A phenylalanine near the end of the target chain, just after two consecutive prolines, was the landmark of this binding site. Around it lay a strand surface bearing a tryptophan and a helical patch of small and charged residues. The target was the molybdopterin synthase sulfur carrier subunit from Nocardioides, and the binder was an antibody Fv. Every structure and outcome here reflects a computed prediction, not a laboratory measurement.

Target sequence: MNETEVIRVRYWAAARSAAGVAEETVAVPGPVSLTALREELLARHPDGRLGDVVKVCSVLVGDRPVSSGDPAEVVVRPGETVEFLPPFAGG

Starting Fv: VH: QVQLQESGPGLVKPSETLSLTCTVSGFSITDLLWHWVRQAPGKGLEWLGVIYYRGLTFYNTPFTSRLTISVDTSKNQFSLKLSSVTAADTAVYYCARDDDDTAGHWGQGTLVTVSS VL: EIVLTQSPDFQSVTPKEKVTITCRASQSVKNFLHWYQQKPDQSPKLLIKHATTLESGIPSRFSGSGSGTDFTLTINSLEAEDAATYYCQQTMSTPYTFGQGTKLEIK

Predicted complex (target, then binder):
């Protein structure tokens, strides 16, 4: 196992409730877009609840809040942690 | 056993700042989200806001200009400051832990009276 | 902001009766609707989470139903200790909101 080949995902509040777990890991061959990561996570949680919640979440990649820009342009690298939080204003 | 305890002055003068601290024991403040809720005497529950231990906050709309919630992870505490108070801010103030989308753990509440 | 409207505001009830309290949301909250009980001079106590799930330690006479916009809390055989105020809360989106409360008194 190589820990630099995974992205850690942490869920908070409604996202944790929808995911049914507090965290999980996604094995990746290299950097991925936030969009691609979300698609993988939704595939793991097919009941649809997580999809509805993550669309409105505030997201951190590492310590960086993700702006309201295009998530396809947000890069997540192996070894980073992505956090799904309640929609915070001005996050 | 997780315990939350509100502390701070019980009497605050109008136009001044109400300041409260919630001390958390039996659980690390970095593992969940934390809320402030208040209840005016004889009235219902009013959600004030939530904080993530790294400092992100969301405040209920009427409070966005007056409310600050902050966290001190070294003391395992989070705090509330409400500026420019009036008699309408007289209430019991509760801190609560976000237990995966619900508040399963509450402080005992502390009454703050706003009066000259 | 999602407004929750409870009905009734107040109800005087006889022990052993079935009691029904409703909560209507101004827009869908899916199952992110929770019920709390508050007795005088006490902190709120979680009863039902996610519309239907009974919290550990809560008597089975309490149950929750509904989804989307219309929710019900039921007490199937009221006991004297159930005299309290009941609140619904939504956590679908911030700001989180509570209903205005339903006070139950024992006749």
């Amino acid at each position: 196992m190589n820990e630099t080949e995974v992205i850690r995902v942490r869920y908070w509040a409604a996202a944790r409730s929808a995911a049914g777990v507090a965290e999980e890991t996604v094995a990746v061959p290299g950097p991925v877009s936030l969009t691609a990561l979300r698609e993988e996570l939704l595939a793991r949680h097919p009941d649809g609840r997580l999809g509805d919640v993550v669309k409105v979440c505030s997201v951190l990649v590492g310590d960086r809040p993700v702006s309201s820009g295009d998530p396809a342009e947000v890069v997540v690298r192996p070894g980073e942690t992505v956090e799904f939080l309640p929609p915070f204003a001005g996050g | 056993q997780v315990q939350l305890q509100e502390s701070g002055p019980g009497l605050v003068k109008p136009s001044e700042t109400l300041s409260l601290t919630c001390t958390v024991s039996g659980f690390s403040i970095t593992d969940l989200l934390w809320h402030w809720v208040r209840q005016a005497p004889g009235k219902g529950l009013e959600w004030l806001g939530v904080i993530y231990y790294r400092g992100l906050t969301f405040y209920n709309t009427p409070f966005t200009s007056r409310l600050t919630i902050s966290v001190d992870t070294s003391k395992n505490q989070f705090s509330l400051k409400l500026s420019s108070v009036t008699a309408a801010d007289t209430a019991v103030y509760y801190c609560a832990r976000d237990d995966d989308d619900t508040a399963g753990h509450w402080g005992q509440g502390t009454l703050v009276t706003v009066s000259s | 902001e999602i407004v929750l409207t409870q009905s009734p505001d107040f109800q005087s009830v006889t022990p052993k009766e079935k009691v029904t309290i409703t909560c209507r949301a101004s827009q869908s909250v899916k199952n992110f609707l929770h019920w709390y009980q508050q007795k005088p001079d006490q902190s709120p106590k979680l009863l039902i989470k996610h519309a239907t799930t009974l919290e550990s330690g809560i008597p089975s006479r309490f149950s929750g139903s509904g989804s989307g916009t219309d929710f019900t809390l039921t007490i199937n055989s009221l006991e004297a200790e159930d005299a309290a105020t009941y609140y619904c809360q939504q956590t679908m989106s911030t700001p989180y909101t509570f209903g205005q409360g339903t006070k139950l008194e024992i006749k």

The prefixes H: and L: mark the binder's heavy and light chains, and target residues have no prefix. Numbering is sequential along each chain, not by an antibody scheme.

At the start, H:Val50, H:Leu56 and H:Phe58 of CDR-H2 gathered around Phe88. H:Leu33 and H:Tyr52 lay against Trp12, and H:Arg54 formed salt bridges with Asp63 and Glu83. CDR-H3 met Ala13, Ala14 and Arg16, while CDR-L1 reached Asp52 and Val53. This design was the first running best.

## Variant 1: H:Phe58

The predicted effect of H:p.Phe58Leu was negative. The phenylalanine had rested against Phe88, and with leucine the binder could not be placed confidently. Leucine is hydrophobic but lacks a flat ring, so it may have fitted this spot less well.

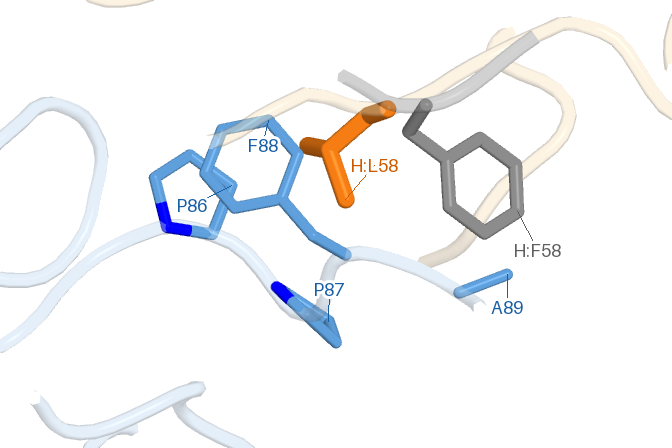
H:p.Phe58Leu overlaid on the earlier pose near Pro87 and Phe88, with the old side chain gray, the new one orange and target residues blue. In every panel, a dashed line is a polar contact in that particular model; the description keeps to bonds found in a majority of the models.

## Variant 2: H:Leu56 and H:Asp101

Together, H:p.Leu56Ile and H:p.Asp101Thr had a negative predicted effect. The leucine had touched Leu60 and Phe88, and the aspartate Ala13 and Ala14. Both replacements branch next to the backbone, which might have strained the loops, but no reliable pose emerged to show this.

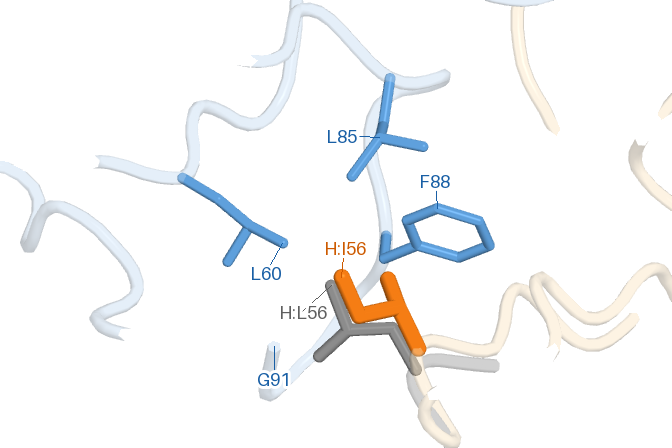
H:p.Leu56Ile overlaid on the earlier pose, beside Leu60, Leu85 and Phe88.

## Variant 3: H:Arg54 and H:Phe58

For H:p.Arg54Tyr with H:p.Phe58Val, the predicted effect was negative. The binder's placement became uncertain. Tyrosine could not supply the charge that had paired with Asp63 and Glu83, and valine offered Phe88 less surface, so either could have been responsible.

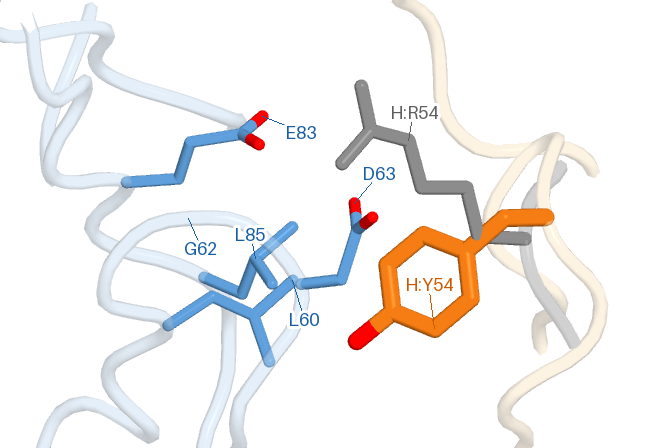
H:p.Arg54Tyr overlaid on the earlier pose, near Asp63 and Glu83.

## Variant 4: H:Thr30 and H:Phe58

Combining H:p.Thr30Val and H:p.Phe58His gave a negative predicted effect. The CDR-H1 threonine had only grazed Arg10 and Trp12. Histidine's more polar ring may have been a poorer partner for Phe88, although there was no dependable pose and the two mutations were not separated.

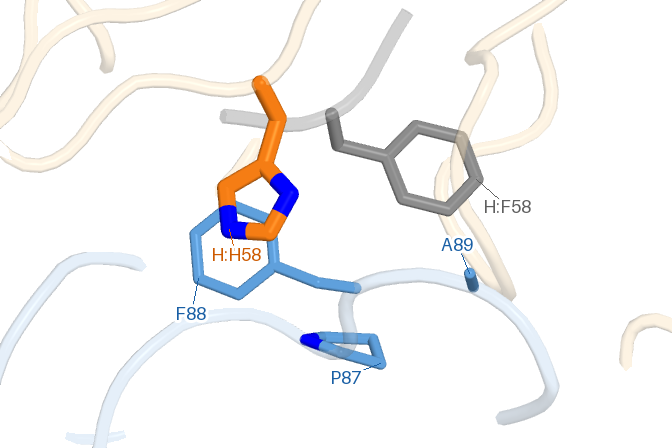
H:p.Phe58His with Pro87, Phe88 and Ala89.

## Variant 5: H:Phe58 and L:Asn31

H:p.Phe58Ser and L:p.Asn31Asp had a strongly positive predicted effect, and both entered the running best. Serine still touched Phe88 and added a hydrogen bond to the Pro87 backbone. In CDR-L1, a glancing contact between asparagine and Arg49 became a salt bridge. Elsewhere, L:Phe32 gained contact with Arg49, L:Met92 with Asp52 and L:Thr94 with Pro87.

A short hydroxyl side chain suits exposed backbone, and a carboxylate complements arginine. Both plausibly helped, but their shares remained unknown.

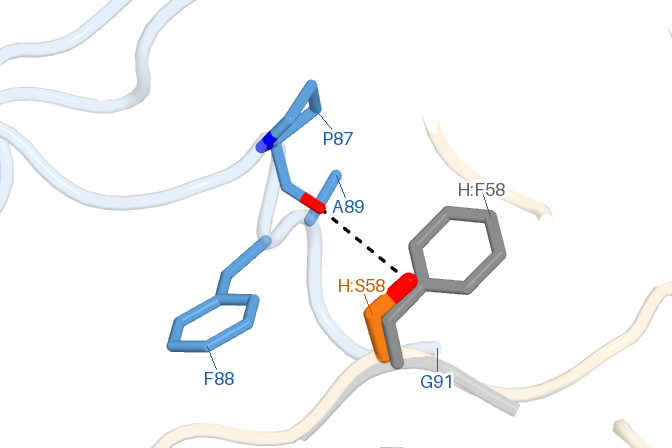
H:p.Phe58Ser beside Pro87, Phe88 and Ala89.

## Variant 6: L:Asp31 and L:Thr91

With L:p.Asp31Tyr and L:p.Thr91Trp, the predicted effect was strongly negative. The salt bridge to Arg49 and the threonine's faint contact with Ala14 disappeared, and neither aromatic found a stable partner. Other losses included the H:Ser58 hydrogen bond, suggesting a disturbance that spread across the interface.

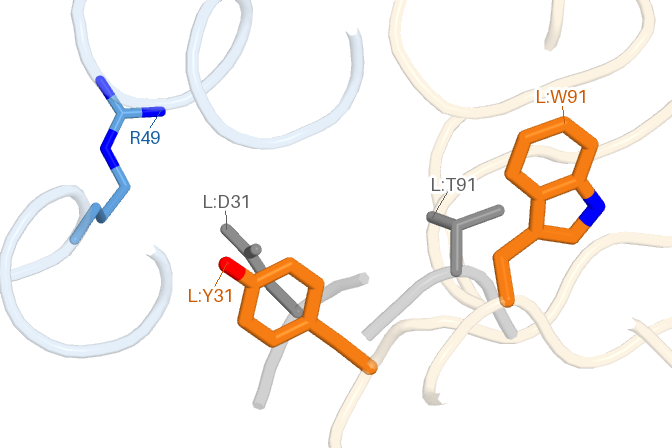
L:p.Asp31Tyr and L:p.Thr91Trp, shown with Arg49.

## Variant 7: L:Lys30

On its own, L:p.Lys30Tyr had a positive predicted effect and was carried forward. Tyrosine stayed against Asp52 but gave up the lysine's salt bridge. H:Asp101 gained a hydrogen bond to Ser17, while L:Met92 left Asp52. The contacts did not clearly explain the gain, though a salt bridge made by a flexible lysine can be worth little when water competes for both charges.

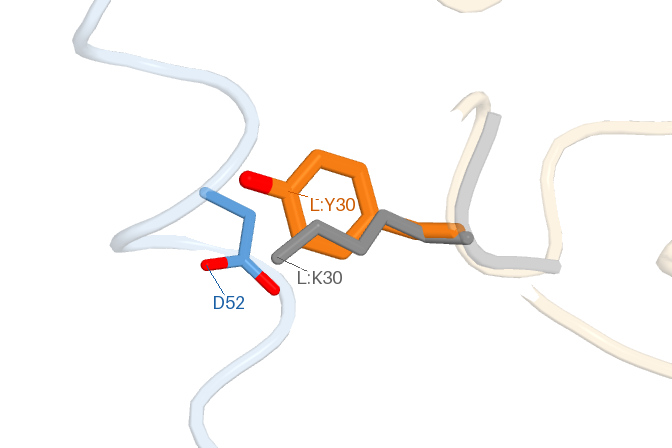
L:p.Lys30Tyr next to Asp52.

## Variant 8: H:Thr30 and H:Arg54

The pair H:p.Thr30Asp and H:p.Arg54Lys produced a large negative predicted effect. H:Asp30 remained marginal, just brushing Trp12. Arginine had bridged both Asp63 and Glu83, whereas lysine reached only Asp63, and several CDR-H1 and CDR-H3 contacts shifted. Arginine's broad guanidinium group may have mattered beyond its charge, though the added aspartate could also have contributed.

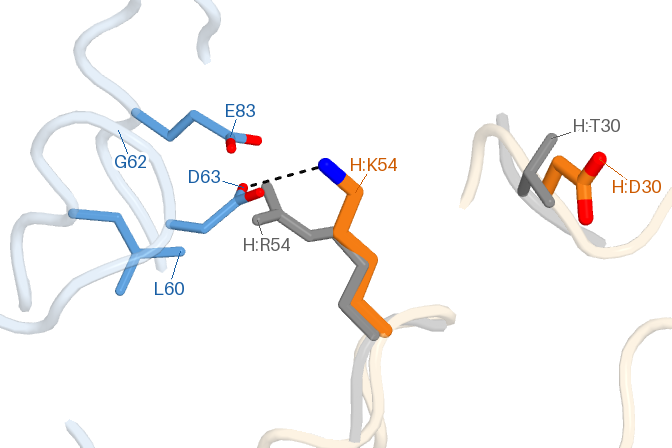
H:p.Arg54Lys and H:p.Thr30Asp, shown with Asp63 and Glu83.

## Variant 9: H:Ser58 and H:Asp98

The predicted effect of H:p.Ser58Leu plus H:p.Asp98Tyr was strongly negative. Leucine lay against Pro87 and Phe88 but had no hydroxyl for the backbone hydrogen bond. In CDR-H3, tyrosine lost the aspartate's contact with Ala13. Each larger side chain thus gave up an interaction, and either loss may have counted.

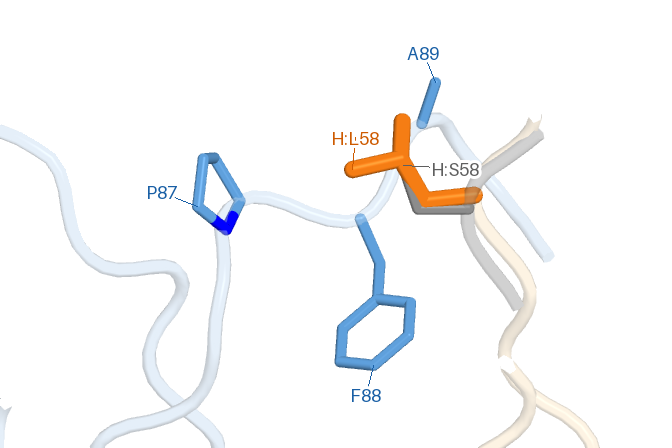
H:p.Ser58Leu with Pro87, Phe88 and Ala89.

## Variant 10: H:Leu32 and H:Ala103

H:p.Leu32Thr with H:p.Ala103Phe had a positive predicted effect, and both joined the running best. Threonine, like leucine, only skimmed Trp12 and Arg16, and neither alanine nor phenylalanine made lasting contact with the target. Direct contacts did not explain the result, so an influence on loop shape was only a possibility.

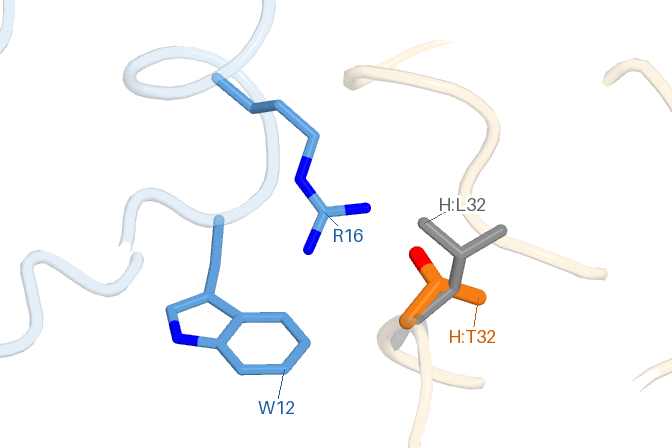
H:p.Leu32Thr near Trp12 and Arg16.

## Variant 11: H:Asp98 and L:Phe32

When H:p.Asp98Tyr accompanied L:p.Phe32Ile, the predicted effect was strongly negative. No trustworthy pose remained. The aspartate had touched Ala13, and the phenylalanine had spanned Ala14, Arg49 and Val53. Isoleucine might not have covered that patch, but H:Tyr98, also present in variant 9, was just as suspect.

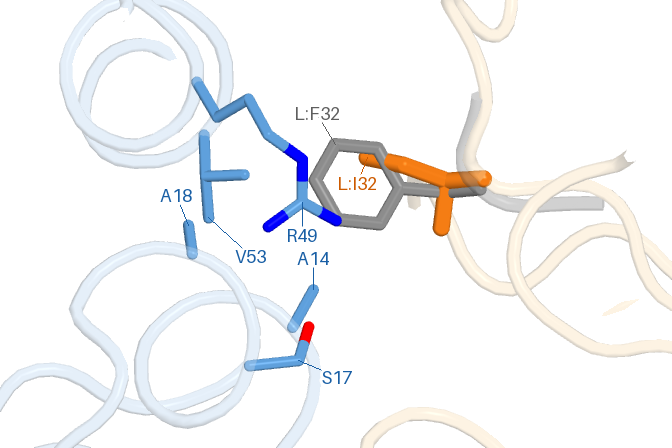
L:p.Phe32Ile overlaid on the earlier pose, among Ala14, Arg49 and Val53.

## Variant 12: H:Asp101

The single mutation H:p.Asp101Met had a strongly negative predicted effect. Aspartate had sat against Ala13 and Ala14 and hydrogen-bonded to Ser17. Methionine kept Ala14 but reached toward Val56, Pro86 and Pro87. Meanwhile, H:Ser58 lost its hydrogen bond, H:Leu56 left Leu60 and H:Asp98 left Ala13. The longer side chain apparently made its hydrophobic contacts at the expense of the surrounding fit.

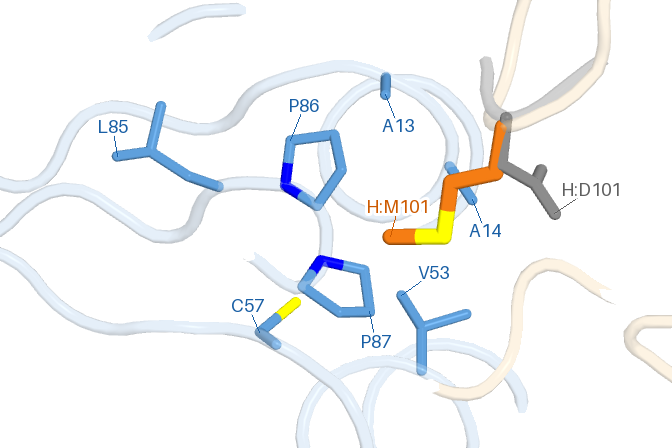
H:p.Asp101Met with the earlier binder overlaid on the new pose, near Ala13, Ala14, Pro86 and Pro87.

## Variant 13: H:Asp98 and L:Ser93

For H:p.Asp98Leu and L:p.Ser93Met, the predicted effect was roughly neutral, and neither was kept. Leucine preserved the Ala13 contact, hinting that charge was dispensable there. In CDR-L3, methionine settled against Val56 and Pro87, which serine had scarcely reached. That gain may have been offset, since H:Tyr52 left Leu60, L:Thr94 no longer lay against Pro87, and H:Asp101 lost its bond to Ser17.

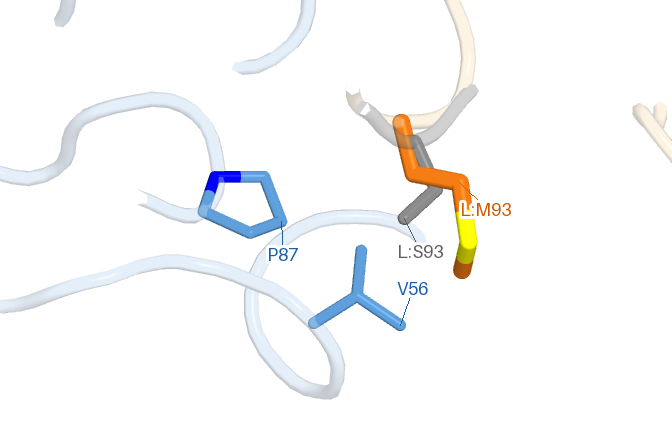
L:p.Ser93Met beside Val56 and Pro87.

## Variant 14: H:Thr102 and L:Tyr30

H:p.Thr102Asp and L:p.Tyr30Ser were about neutral in predicted effect, leaving the running best unchanged. Neither heavy-chain residue engaged the target steadily. Serine largely withdrew from Asp52, while L:Met92 regained that contact and L:Asp31 leaned on Arg49. CDR-H3 lost contacts with Ala13 and Ser17. The tyrosine ring seemed replaceable in this pairing, so variant 7 may have owed something to removing lysine.

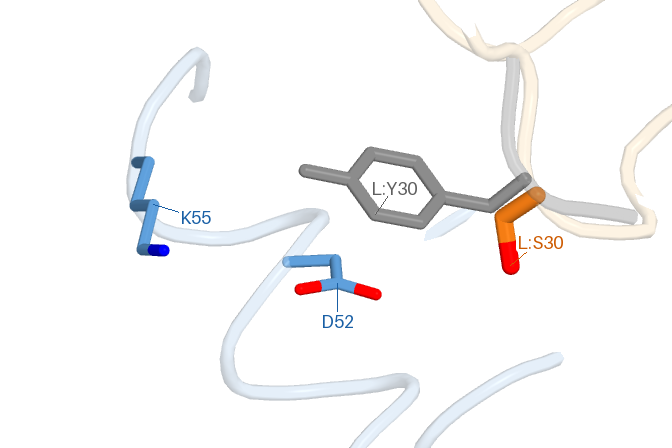
L:p.Tyr30Ser near Asp52 and Lys55.

## Variant 15: H:Tyr52 and L:Phe32

Pairing H:p.Tyr52Leu with L:p.Phe32Tyr gave a large negative predicted effect. H:Tyr52 had touched Trp12, Leu60, Leu85 and Phe88 while hydrogen-bonding to Glu83, and leucine retained only Trp12. L:Tyr32 kept Ala14 and Val53 and exchanged packing against Arg49 for a hydrogen bond. The heavy-chain loss looked the likelier cause, although it was not tested alone.

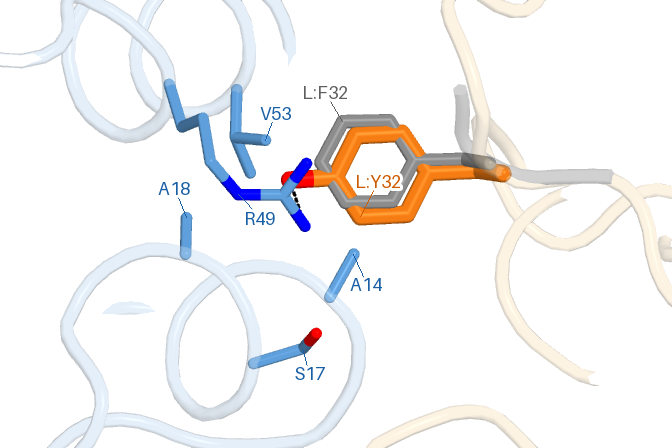
L:p.Phe32Tyr among Ala14, Arg49 and Val53.

## Variant 16: L:Asp31 and L:His50

The predicted effect of L:p.Asp31Trp with L:p.His50Trp was strongly negative. L:Trp31 lay against Arg49 without a salt bridge, and L:Phe32 lost contact with that arginine. In CDR-L2, L:Trp50 kept the hydrogen bond to Ser17 and added packing. CDR-H3 rearranged, losing Ser17 contacts but gaining bonds to Arg16 and Ala14. As in variant 6, the result was consistent with Arg49 preferring an acidic partner, though a second bulky mutation clouded the inference.

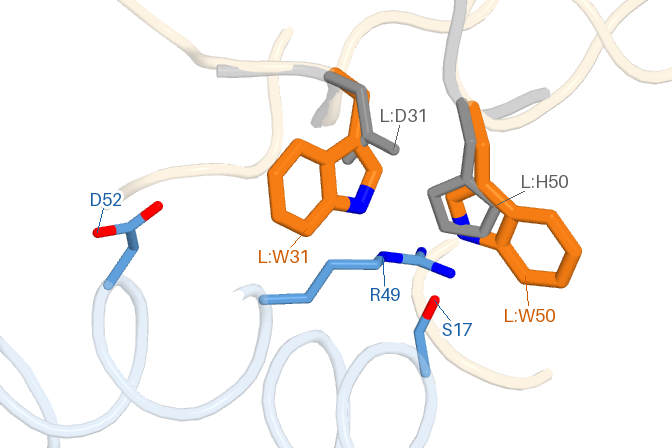
L:p.Asp31Trp and L:p.His50Trp with Ser17, Arg49 and Asp52.

## Variant 17: H:Arg54 and H:Asp98

H:p.Arg54Ser together with H:p.Asp98Lys had a strongly negative predicted effect. The complex could not be modelled with confidence. Arginine had rested on Asp63 and paired with Glu83, roles for which serine lacked both reach and charge. Lysine reversed the charge of a residue that had touched Ala13, and either mutation may have unsettled the fit.

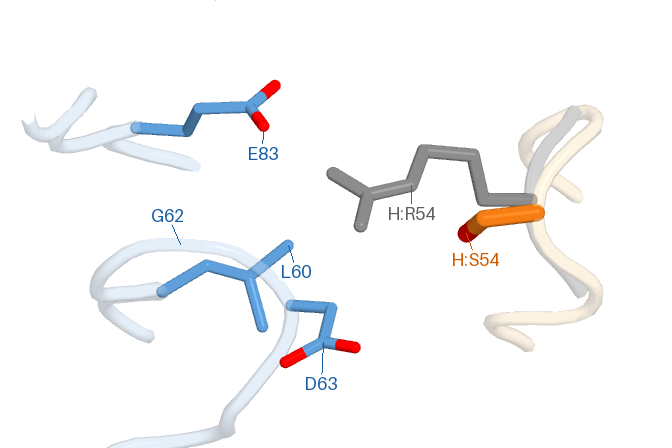
H:p.Arg54Ser overlaid on the earlier pose, near Asp63 and Glu83.

## The overall best and the target's preferences

The overall best was variant 10, whose predicted interface was confident and ranked far above the start. It carried H:p.Leu32Thr, H:p.Phe58Ser, H:p.Ala103Phe, L:p.Lys30Tyr and L:p.Asn31Asp.

Its sequence: VH: QVQLQESGPGLVKPSETLSLTCTVSGFSITDTLWHWVRQAPGKGLEWLGVIYYRGLTSYNTPFTSRLTISVDTSKNQFSLKLSSVTAADTAVYYCARDDDDTFGHWGQGTLVTVSS VL: EIVLTQSPDFQSVTPKEKVTITCRASQSVYDFLHWYQQKPDQSPKLLIKHATTLESGIPSRFSGSGSGTDFTLTINSLEAEDAATYYCQQTMSTPYTFGQGTKLEIK

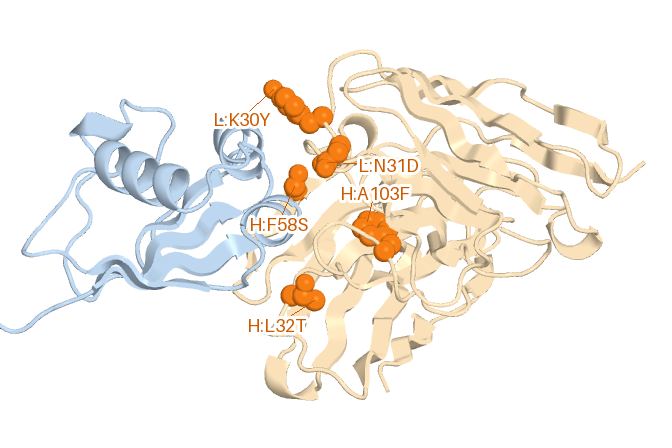
The whole final complex, with the target pale blue, the binder pale orange and side chains that differ from the start as orange spheres.

Around Phe88 and the strands, the predictions favored hydrophobic cover edged with specific polar bonds. H:Leu33, H:Val50 and H:Leu56 supplied the cover, along with the ring of H:Tyr52, which also hydrogen-bonded to Glu83. H:Arg54 faced the acidic Asp63 and Glu83, and the small H:Ser58 reached the Pro87 backbone, as did L:Thr94.

On the helical side, they favored an acid, L:Asp31, opposite Arg49 and an aromatic, L:Phe32, across Ala14 and Val53. The short H:Asp101 suited the space beside Ala13 and Ala14, and L:His50 gave Ser17 a polar partner. Near Asp52, L:Tyr30 was preferred to lysine, so not every target charge called for its opposite.

Because most mutations came in pairs, many of these preferences remained inferences. The predictions disfavored designs that replaced H:Tyr52 or H:Arg54, swapped L:Asp31 for a large aromatic, or introduced H:Leu58, H:Tyr98 or H:Met101. Overall, they favored keeping well-placed polar bonds over trading them for hydrophobic bulk.